# Designing a nanobody against a Streptomyces MmpS family protein

The target is an MmpS family transport accessory protein from Streptomyces, or possibly one domain of it: MRYEVTGTAESVSIAYSTWQDGDQSTSQVTARSLPWTKEVTAKGFMKGATLGVTLGESGGEVACSVIVDDQPPRRATASGAFATATCSGS

The binder is a nanobody (VHH) with this starting sequence: QVQLVETGGGLVQAGGSLRLSCATSGFTSNAYIGGWYRQAPGKERELVASINFNGETYYADSVKGRFTISRDNAKNTISLEMNSLKPDDTAVYYCNIRIFPYFDEDNWGQGTQVTVSS

Co-folded model of the target and the binder:
Amino acid sequence: MRYEVTGTAESVSIAYSTWQDGDQSTSQVTARSLPWTKEVTAKGFMKGATLGVTLGESGGEVACSVIVDDQPPRRATASGAFATATCSGS
Amino acid sequence: QVQLVETGGGLVQAGGSLRLSCATSGFTSNAYIGGWYRQAPGKERELVASINFNGETYYADSVKGRFTISRDNAKNTISLEMNSLKPDDTAVYYCNIRIFPYFDEDNWGQGTQVTVSS
């Protein structure tokens, strides 16, 4: 599965679901440039895959996407300072 | 279940300082957006300061330079340092968090009264 964040923002704060030893975990990162992508291994687990994005003080526009196998992407958008977007693969 | 407990409110003279603290419990993720809101009588609740999970902060124009929000993940607290207090800062102050993956779901404390006398 793949997480994607695109848009015009200078930097964004990203939280996303990962899996370790069959357990779901949360990872977080600051992306200093867009686009940002992350591939995550989630064998057979489609529920609860989530990508959350928060814009910084500079604002801008952001779109998140969760792509699970060959399924259509799940997308959301946000704009403006400290706005949030949340995408779920379920 | 998520619990937020505010402390540190009280009565203070104009020009004084207070430090509010919000003890958080009932969740294990550090991926949350924290905030302090305030509500004066007859007014709507307004955002005062927020801090996201990477440490970036936001302040309402009315408090910039006077208030500082911080978080301490080791102590599970969100704090608001308030300096150069004015009578217009008088309100009930509420702690708020939104926890990944539910960034659209507010969790509120019960509030703490701050009263600034001239």

Residues are numbered sequentially along each chain, not by an antibody scheme. All structures and binding effects described here are computed, and none has been measured.

The site lies mostly on the target's β-strands. It spans Ser13 to Ser17, Thr26, Gln28, Thr30, Thr50 to Leu55, Phe82 and Thr84 to Thr86, with Gly56 and Glu57 in a loop. Many of these residues are small, and such strands can offer a flat bed for larger side chains.

The starting binder uses two of its antigen-binding loops. In CDR2, Phe53 and Asn54 gather around target Ser13, while Tyr58 meets target Phe82. In CDR3, Phe100 lies across several strands, Pro101 rests on target Thr50, and Phe103 covers target Gly52 and Thr84. Each variant is made from the running best, initially this design, and compared with it.

Variant 1. N54G removes a CDR2 side chain that hydrogen-bonds to target Ser13 and Thr30. The substitution is predicted to improve binding, and the variant becomes the running best. Glycine only grazes those two residues, but binder Asn52 now reaches target Thr54, and binder Glu56 reaches target Gly56. The lost hydrogen bonds may not have repaid the cost of taking the amide out of water, and glycine may also let the loop settle more comfortably.

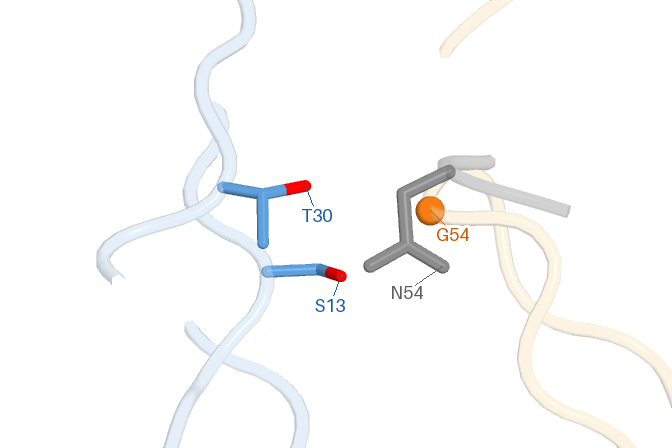
N54G beside target Ser13 and Thr30, with the old side chain in gray, the new residue in orange and the target's residues in blue. Dashes in these pictures mark polar contacts in a single prediction; the description keeps to bonds found in a majority of the models.

Variant 2. Y102N replaces a CDR3 tyrosine that has no consistent contact with the target. Predicted binding is essentially unchanged, and the running best stays. Asparagine finds no steady partner either, so this side chain probably contributes little, even though both of its neighbors touch the target.

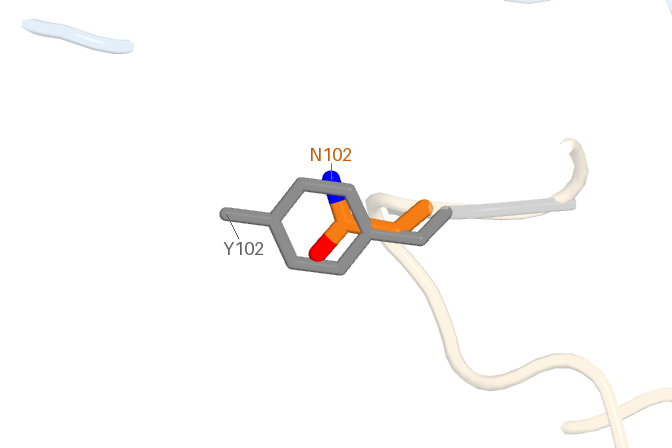
Y102N, with no target residue near enough to be drawn.

Variant 3. F100I and P101I alter adjacent CDR3 residues. Binder Phe100 lies against target Ala15, Tyr16, Thr26, Thr50, Leu51 and Gly52, while Pro101 touches target Thr50. The pair is predicted to impair binding severely and is dropped. No reliable bound structure emerges. Losing the broad ring or losing proline's restraint on the backbone could each be responsible.

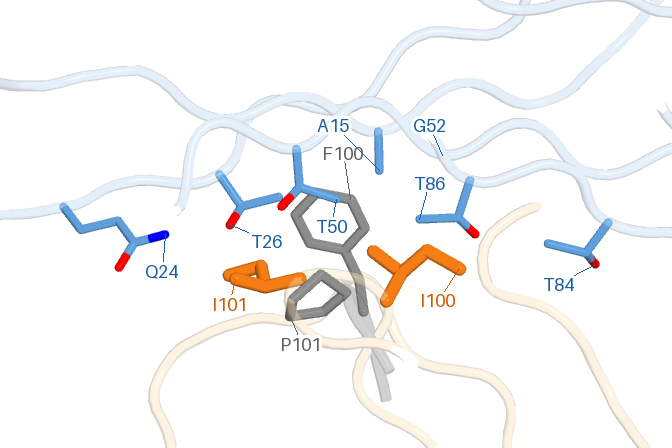
F100I and P101I among target residues including Ala15, Thr26, Thr50 and Gly52.

Variant 4. F53V shrinks the CDR2 residue that covers target Ser13, Ile14, Ala15, Gln28 and Thr54. This variant is predicted to bind far more weakly and is set aside. It cannot be placed on the target with confidence. Valine is probably too short to bridge the strands as the ring does.

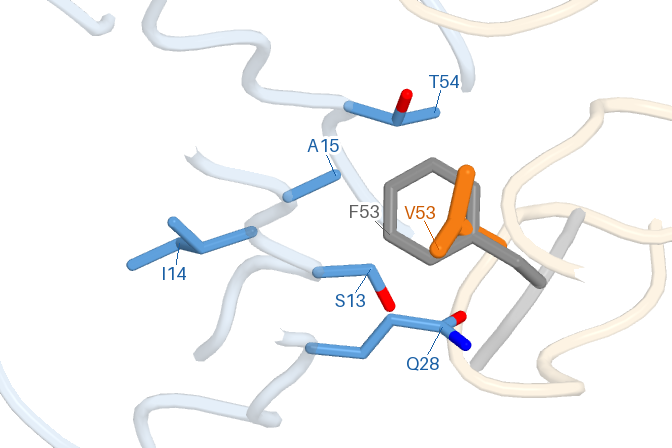
F53V with target Ser13, Ile14, Ala15, Gln28 and Thr54.

Variant 5. S50N lengthens a CDR2 serine that makes no lasting target contact. Binding is predicted to stay about the same, so serine remains. The asparagine reaches target Phe82, as do binder Asn52 and Glu56, but Glu56 leaves target Gly56. These gains and losses may simply balance.

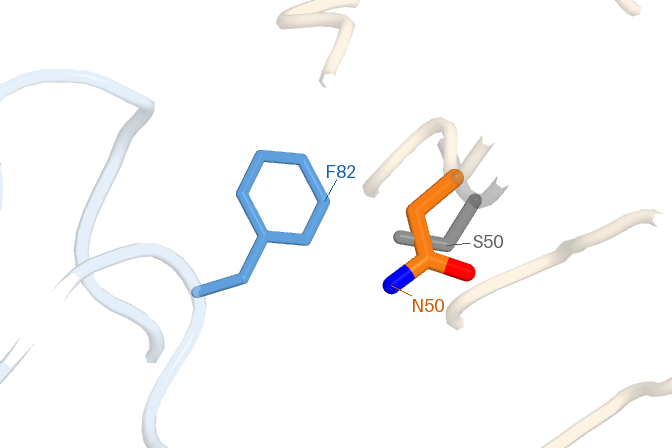
S50N next to target Phe82.

Variant 6. P101F puts an aromatic ring in place of the CDR3 proline that rests on target Thr50. It is predicted to diminish binding sharply and is not kept. The bound arrangement is too uncertain to show new contacts. Proline may hold the loop in a shape that presents binder Phe100, or there may be no room here for a larger residue.

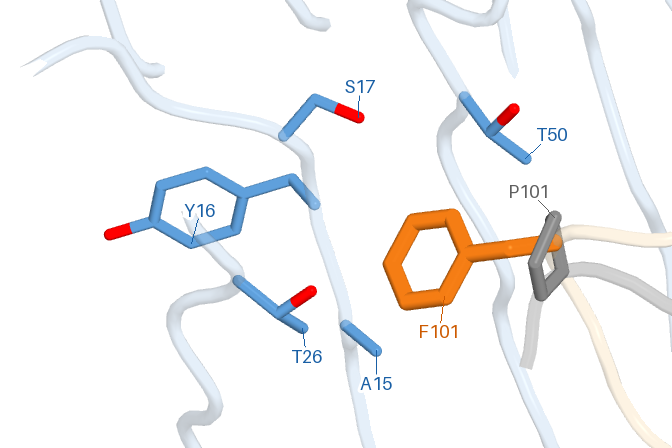
P101F with target Ala15, Tyr16, Ser17, Thr26 and Thr50.

Variant 7. G54L and T57K change two CDR2 residues at the fringe of the interface: the glycine grazes target Ser13 and Thr30, and the threonine brushes target Phe82. Predicted binding holds roughly level, and neither substitution is adopted. Leucine settles against target Ser13, Val29 and Thr30, while lysine stays marginal. Binder Asn52 gains a hydrogen bond to target Ser13, but CDR2 loses contacts with target Thr54 and Gly56. Position 54 apparently has room for a larger side chain, with the new contacts perhaps offsetting the lost ones.

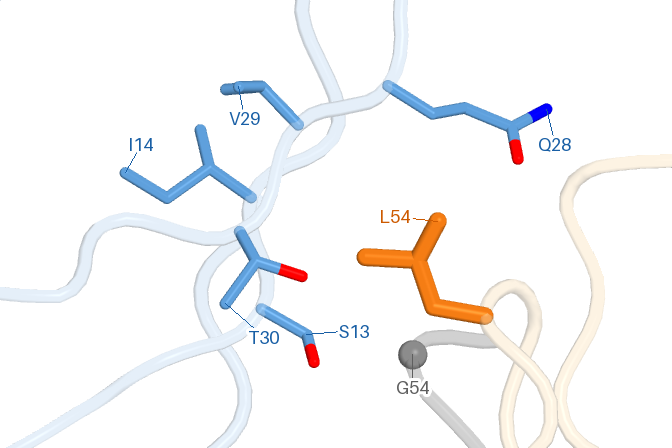
G54L near target Ser13, Ile14, Gln28, Val29 and Thr30.

Variant 8. G54D places a charge at the glycine beside target Ser13 and Thr30, and F100Y adds a hydroxyl to the ring lying over target Ala15, Gly52 and their neighbors. Together they are predicted to impair binding greatly, and both are discarded. No dependable model of the complex results. Burying either a carboxylate or a hydroxyl without a partner can be costly, and their effects cannot be separated here.

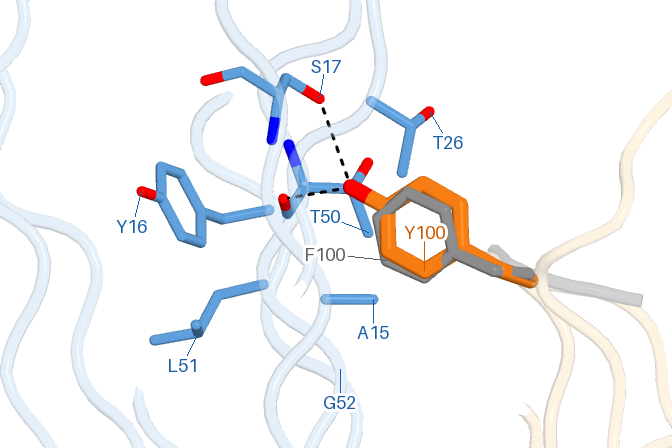
F100Y among target residues including Ala15, Tyr16, Thr26 and Gly52.

Variant 9. E56D shortens the CDR2 acid that touches target Gly56, and Y58I replaces the ring that meets target Phe82. The combination is predicted to boost binding and becomes the running best. Aspartate touches both target Gly56 and Phe82, and isoleucine touches target Glu57 and Phe82. Binder Ile33, Ser50 and Asn52 also close in on that phenylalanine. The smaller side chains seem to let its ring nestle into the binder, although neither substitution can take the credit alone.

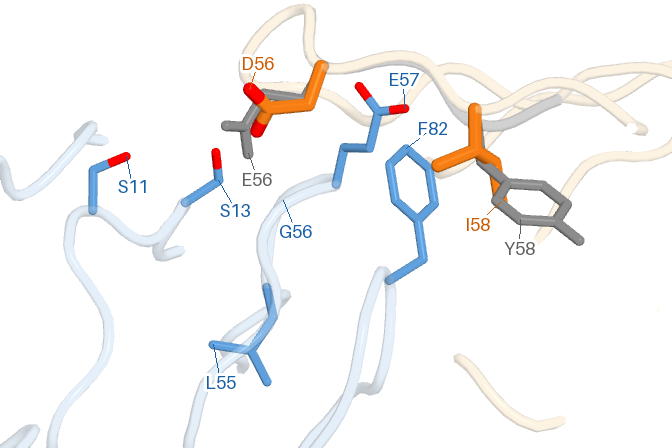
E56D and Y58I with target residues including Gly56, Glu57 and Phe82.

Variant 10. G54T gives a branched, polar side chain to the glycine that skims target Ser13 and Thr30. The variant is predicted to bind more weakly, so glycine stays. The threonine and binder Asn52 both hydrogen-bond to target Ser13, but binder Ile33, Asn52 and Asp56 lose contact with target Phe82, Thr54 and Gly56, respectively. As with the original asparagine, a polar side chain bonded to Ser13 appears to cost more than it returns.

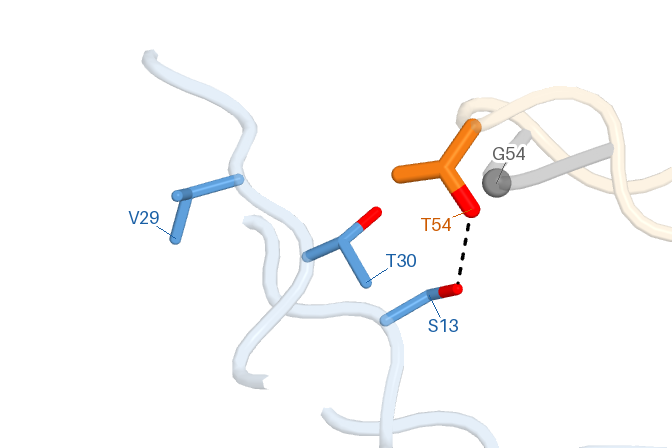
G54T beside target Ser13, Val29 and Thr30.

Variant 11. S50N changes a serine that now touches target Phe82, and F53Y adds a hydroxyl to the ring covering target Ser13 to Ala15, Gln28 and Thr54. The pair is predicted to diminish binding and is not carried forward. Both new residues keep the old contacts, and the tyrosine hydrogen-bonds to target Thr54, to the Ser13 backbone and, through its own backbone, to Gln28. Binder Asn52 trades target Thr54 for a hydrogen bond to Ser13. Because S50N was neutral earlier, the cost of burying the hydroxyl is the likelier cause, though it is not isolated.

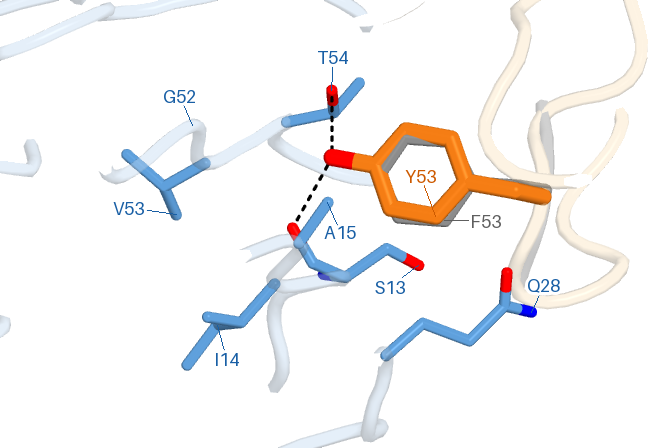
F53Y among target residues including Ser13, Ala15, Gln28 and Thr54.

Variant 12. S50N now comes with I58L. Both old residues touch target Phe82, and the isoleucine also touches target Glu57. This variant is predicted to bind more tightly and becomes the running best. Both new residues lie against Phe82, and the Glu57 contact disappears, so the contacts alone do not explain the gain. Leucine's different branching may fit the ring better, possibly with help from the asparagine.

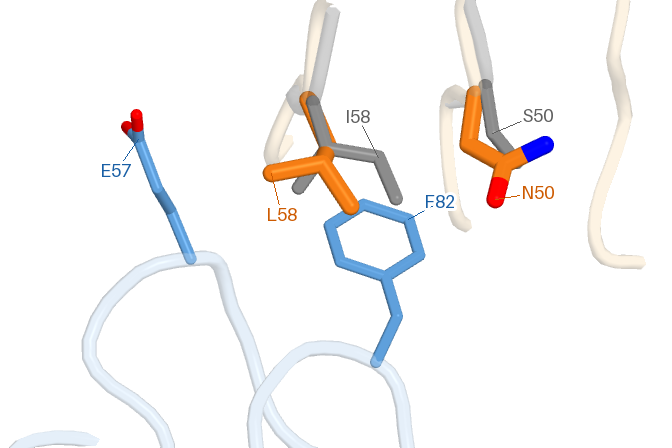
I58L and S50N with target Glu57 and Phe82.

Variant 13. F53V and F100L make two aromatic residues aliphatic. Binder Phe53 covers the patch around target Ile14 and has a backbone hydrogen bond to target Gln28, while Phe100 spans target Ala15, Thr26, Gly52 and nearby residues. The substitutions are predicted to impair binding drastically and are dropped. The binder's position is left uncertain. F53V was very damaging by itself, so this says little about leucine at position 100.

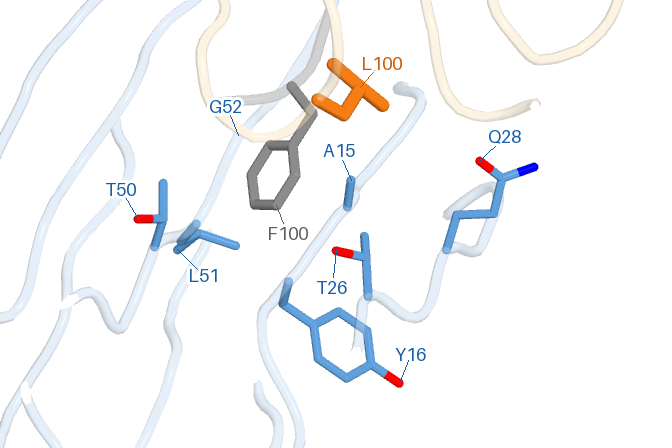
F100L among target residues including Ala15, Thr26, Thr50 and Gly52.

Variant 14. A31V enlarges a CDR1 alanine that lightly contacts target Ala15, Thr26 and Gln28, and I51N replaces a CDR2 isoleucine that just reaches target Phe82. The result is predicted to bind much more weakly and is not kept. Valine presses on target Thr26, and the asparagine remains peripheral. Binder Phe100 loses target Leu51, while binder Lys64 gains a salt bridge to target Glu57. Valine may crowd the interface, and a polar residue at the normally inward-facing position 51 may unsettle CDR2.

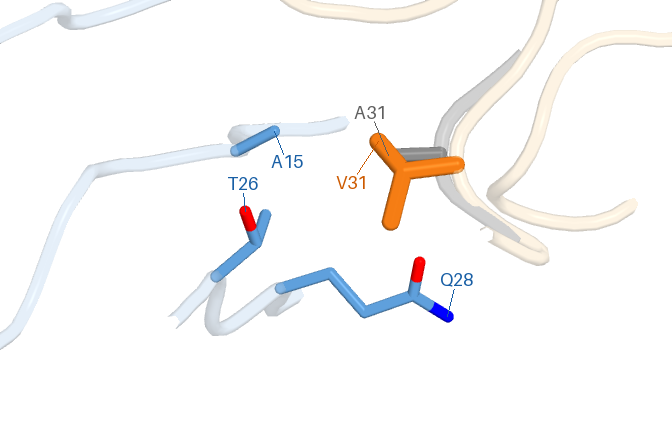
A31V with target Ala15, Thr26 and Gln28.

Variant 15. G54T alters the glycine near target Ser13 and Thr30, and F100I replaces the ring on target Ala15, Tyr16, Thr26 and Thr50 to Gly52. They are predicted to diminish binding steeply, and the running best stays. Threonine again hydrogen-bonds to target Ser13, and CDR2 loses contacts with target Thr54 and Gly56. Isoleucine touches only target Gly52 and Thr84. G54T alone carried a milder penalty, which suggests that vacating most of the ring's patch adds to the damage.

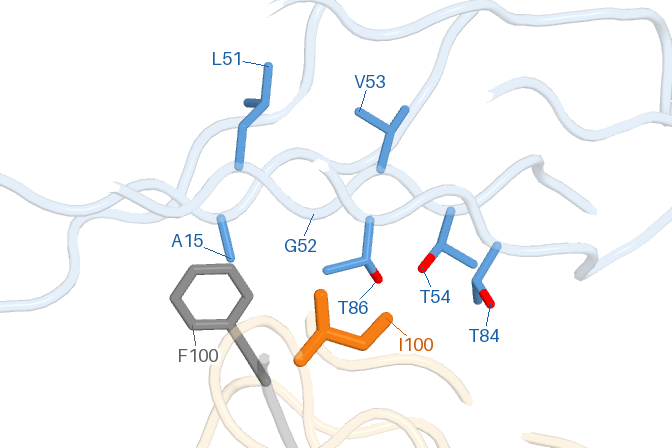
F100I among target residues including Ala15, Gly52 and Thr84.

Variant 16. A31V is now made alone, at the alanine that skims target Ala15, Thr26 and Gln28. It is predicted to impair binding severely, so alanine remains. No trustworthy bound structure is obtained. Valine is thus sufficient for a large predicted loss without I51N, probably because the gap here is too narrow for a branched side chain.

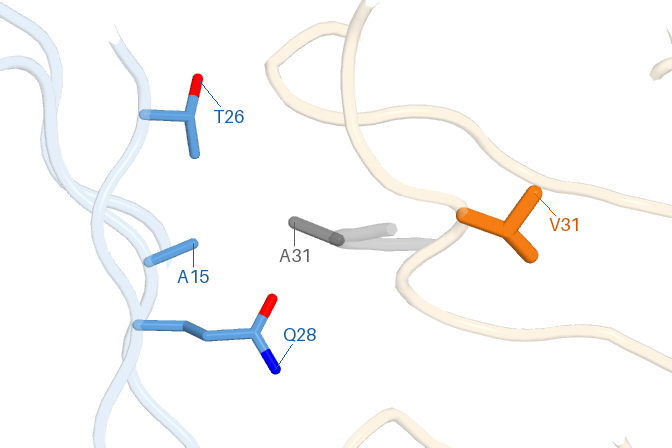
A31V laid onto the earlier design's pose, with target Ala15, Thr26 and Gln28.

Variant 17. F53I puts a branched hydrophobic residue in place of the ring on target Ser13, Ile14, Ala15, Gln28 and Thr54. The variant is predicted to bind far more weakly and is discarded. Isoleucine keeps the first three contacts and the backbone hydrogen bond to Gln28, but no longer lies against Gln28 or Thr54. Binder Ile33 also leaves target Phe82, while binder Ala31 and Lys64 gain contacts with target Gln28 and Glu57, respectively. Hydrophobicity without the ring's reach and flatness seems insufficient.

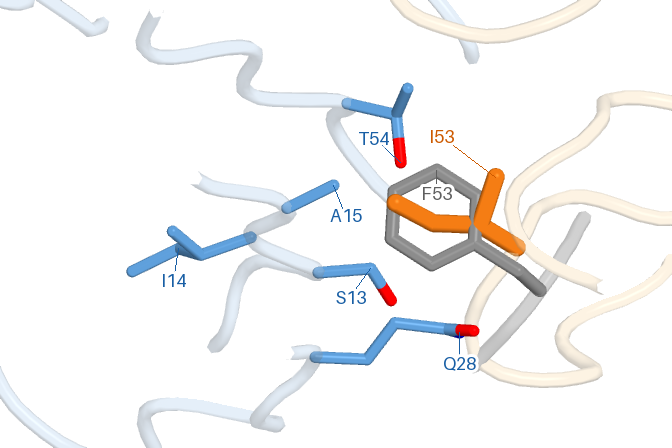
F53I with target Ser13, Ile14, Ala15, Gln28 and Thr54.

Variant 18. N52S shortens a CDR2 residue that touches target Thr54 and Phe82. Predicted binding hardly moves, and asparagine is retained. Serine keeps only the Phe82 contact, suggesting that this position's contact with target Thr54 is worth little in itself.

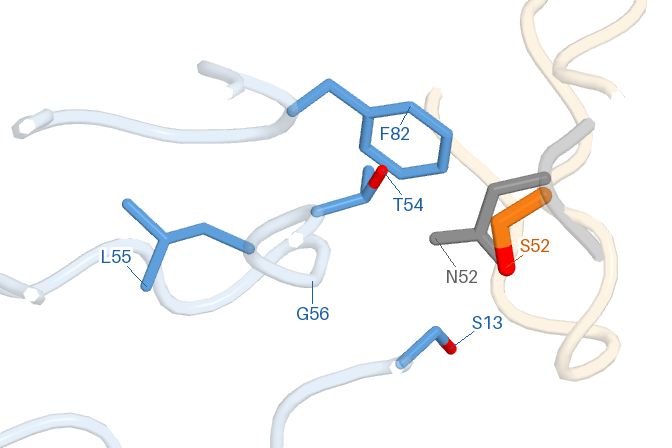
N52S near target Ser13, Thr54, Leu55, Gly56 and Phe82.

Variant 19. A31G removes the methyl group near target Ala15, Thr26 and Gln28, and D56E lengthens the acid against target Gly56 and Phe82. The pair is predicted to diminish binding greatly and is not adopted. Glycine brushes only Gln28, and glutamate keeps both of aspartate's partners, so the contacts scarcely explain so large a loss. A looser CDR1, a poorer fit around target Phe82, or both could be responsible.

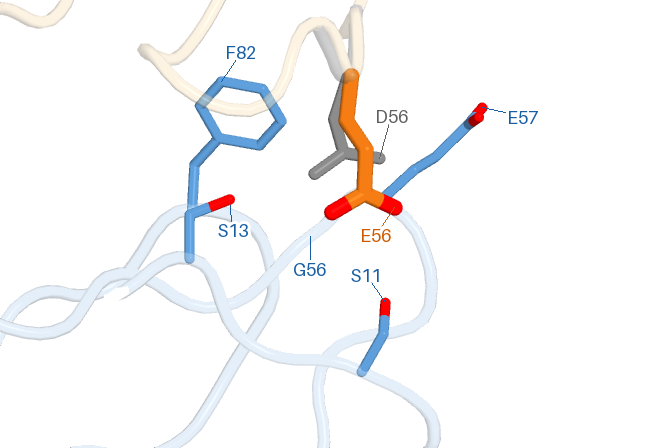
D56E with target residues including Gly56, Glu57 and Phe82.

The overall best is variant 12, which carries S50N, N54G, E56D and Y58L relative to the start. It is predicted to bind far more tightly than the starting design, and its interface is modelled with confidence.

Its sequence is: QVQLVETGGGLVQAGGSLRLSCATSGFTSNAYIGGWYRQAPGKERELVANINFGGDTLYADSVKGRFTISRDNAKNTISLEMNSLKPDDTAVYYCNIRIFPYFDEDNWGQGTQVTVSS

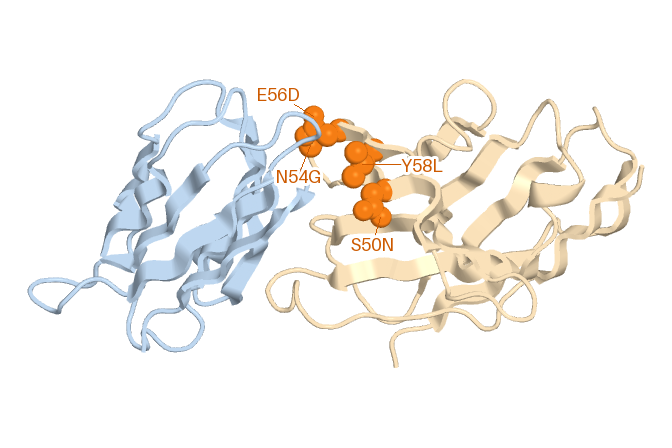
The whole final complex, with the target in pale blue, the binder in pale orange and the side chains that differ from the start as orange spheres.

The predictions favor a binder that lays two phenylalanines across this target's strands: Phe53 over target Ser13 to Ala15, Gln28 and Thr54, and Phe100 over target Ala15, Tyr16, Thr26 and Thr50 to Gly52. Every variant with an aliphatic residue or tyrosine at either position fares worse, although only valine and isoleucine at 53 are tested alone. Beside these rings, the predictions favor proline at binder position 101 and alanine at 31. Binder Phe103 covers target Gly52 and Thr84, but its contribution is untested.

The other focus is target Phe82, which binder Ile33, Asn50, Asn52, Asp56 and Leu58 surround. The favored combination there has a short acid at 56 and leucine at 58, while 52 also accepts serine. At binder position 54, glycine is favored and leucine appears tolerated. The predictions argue against added bulk at 31 or 101, against replacing Phe53 or Phe100, and against asparagine or threonine at 54, where extra hydrogen bonds come with weaker predicted binding.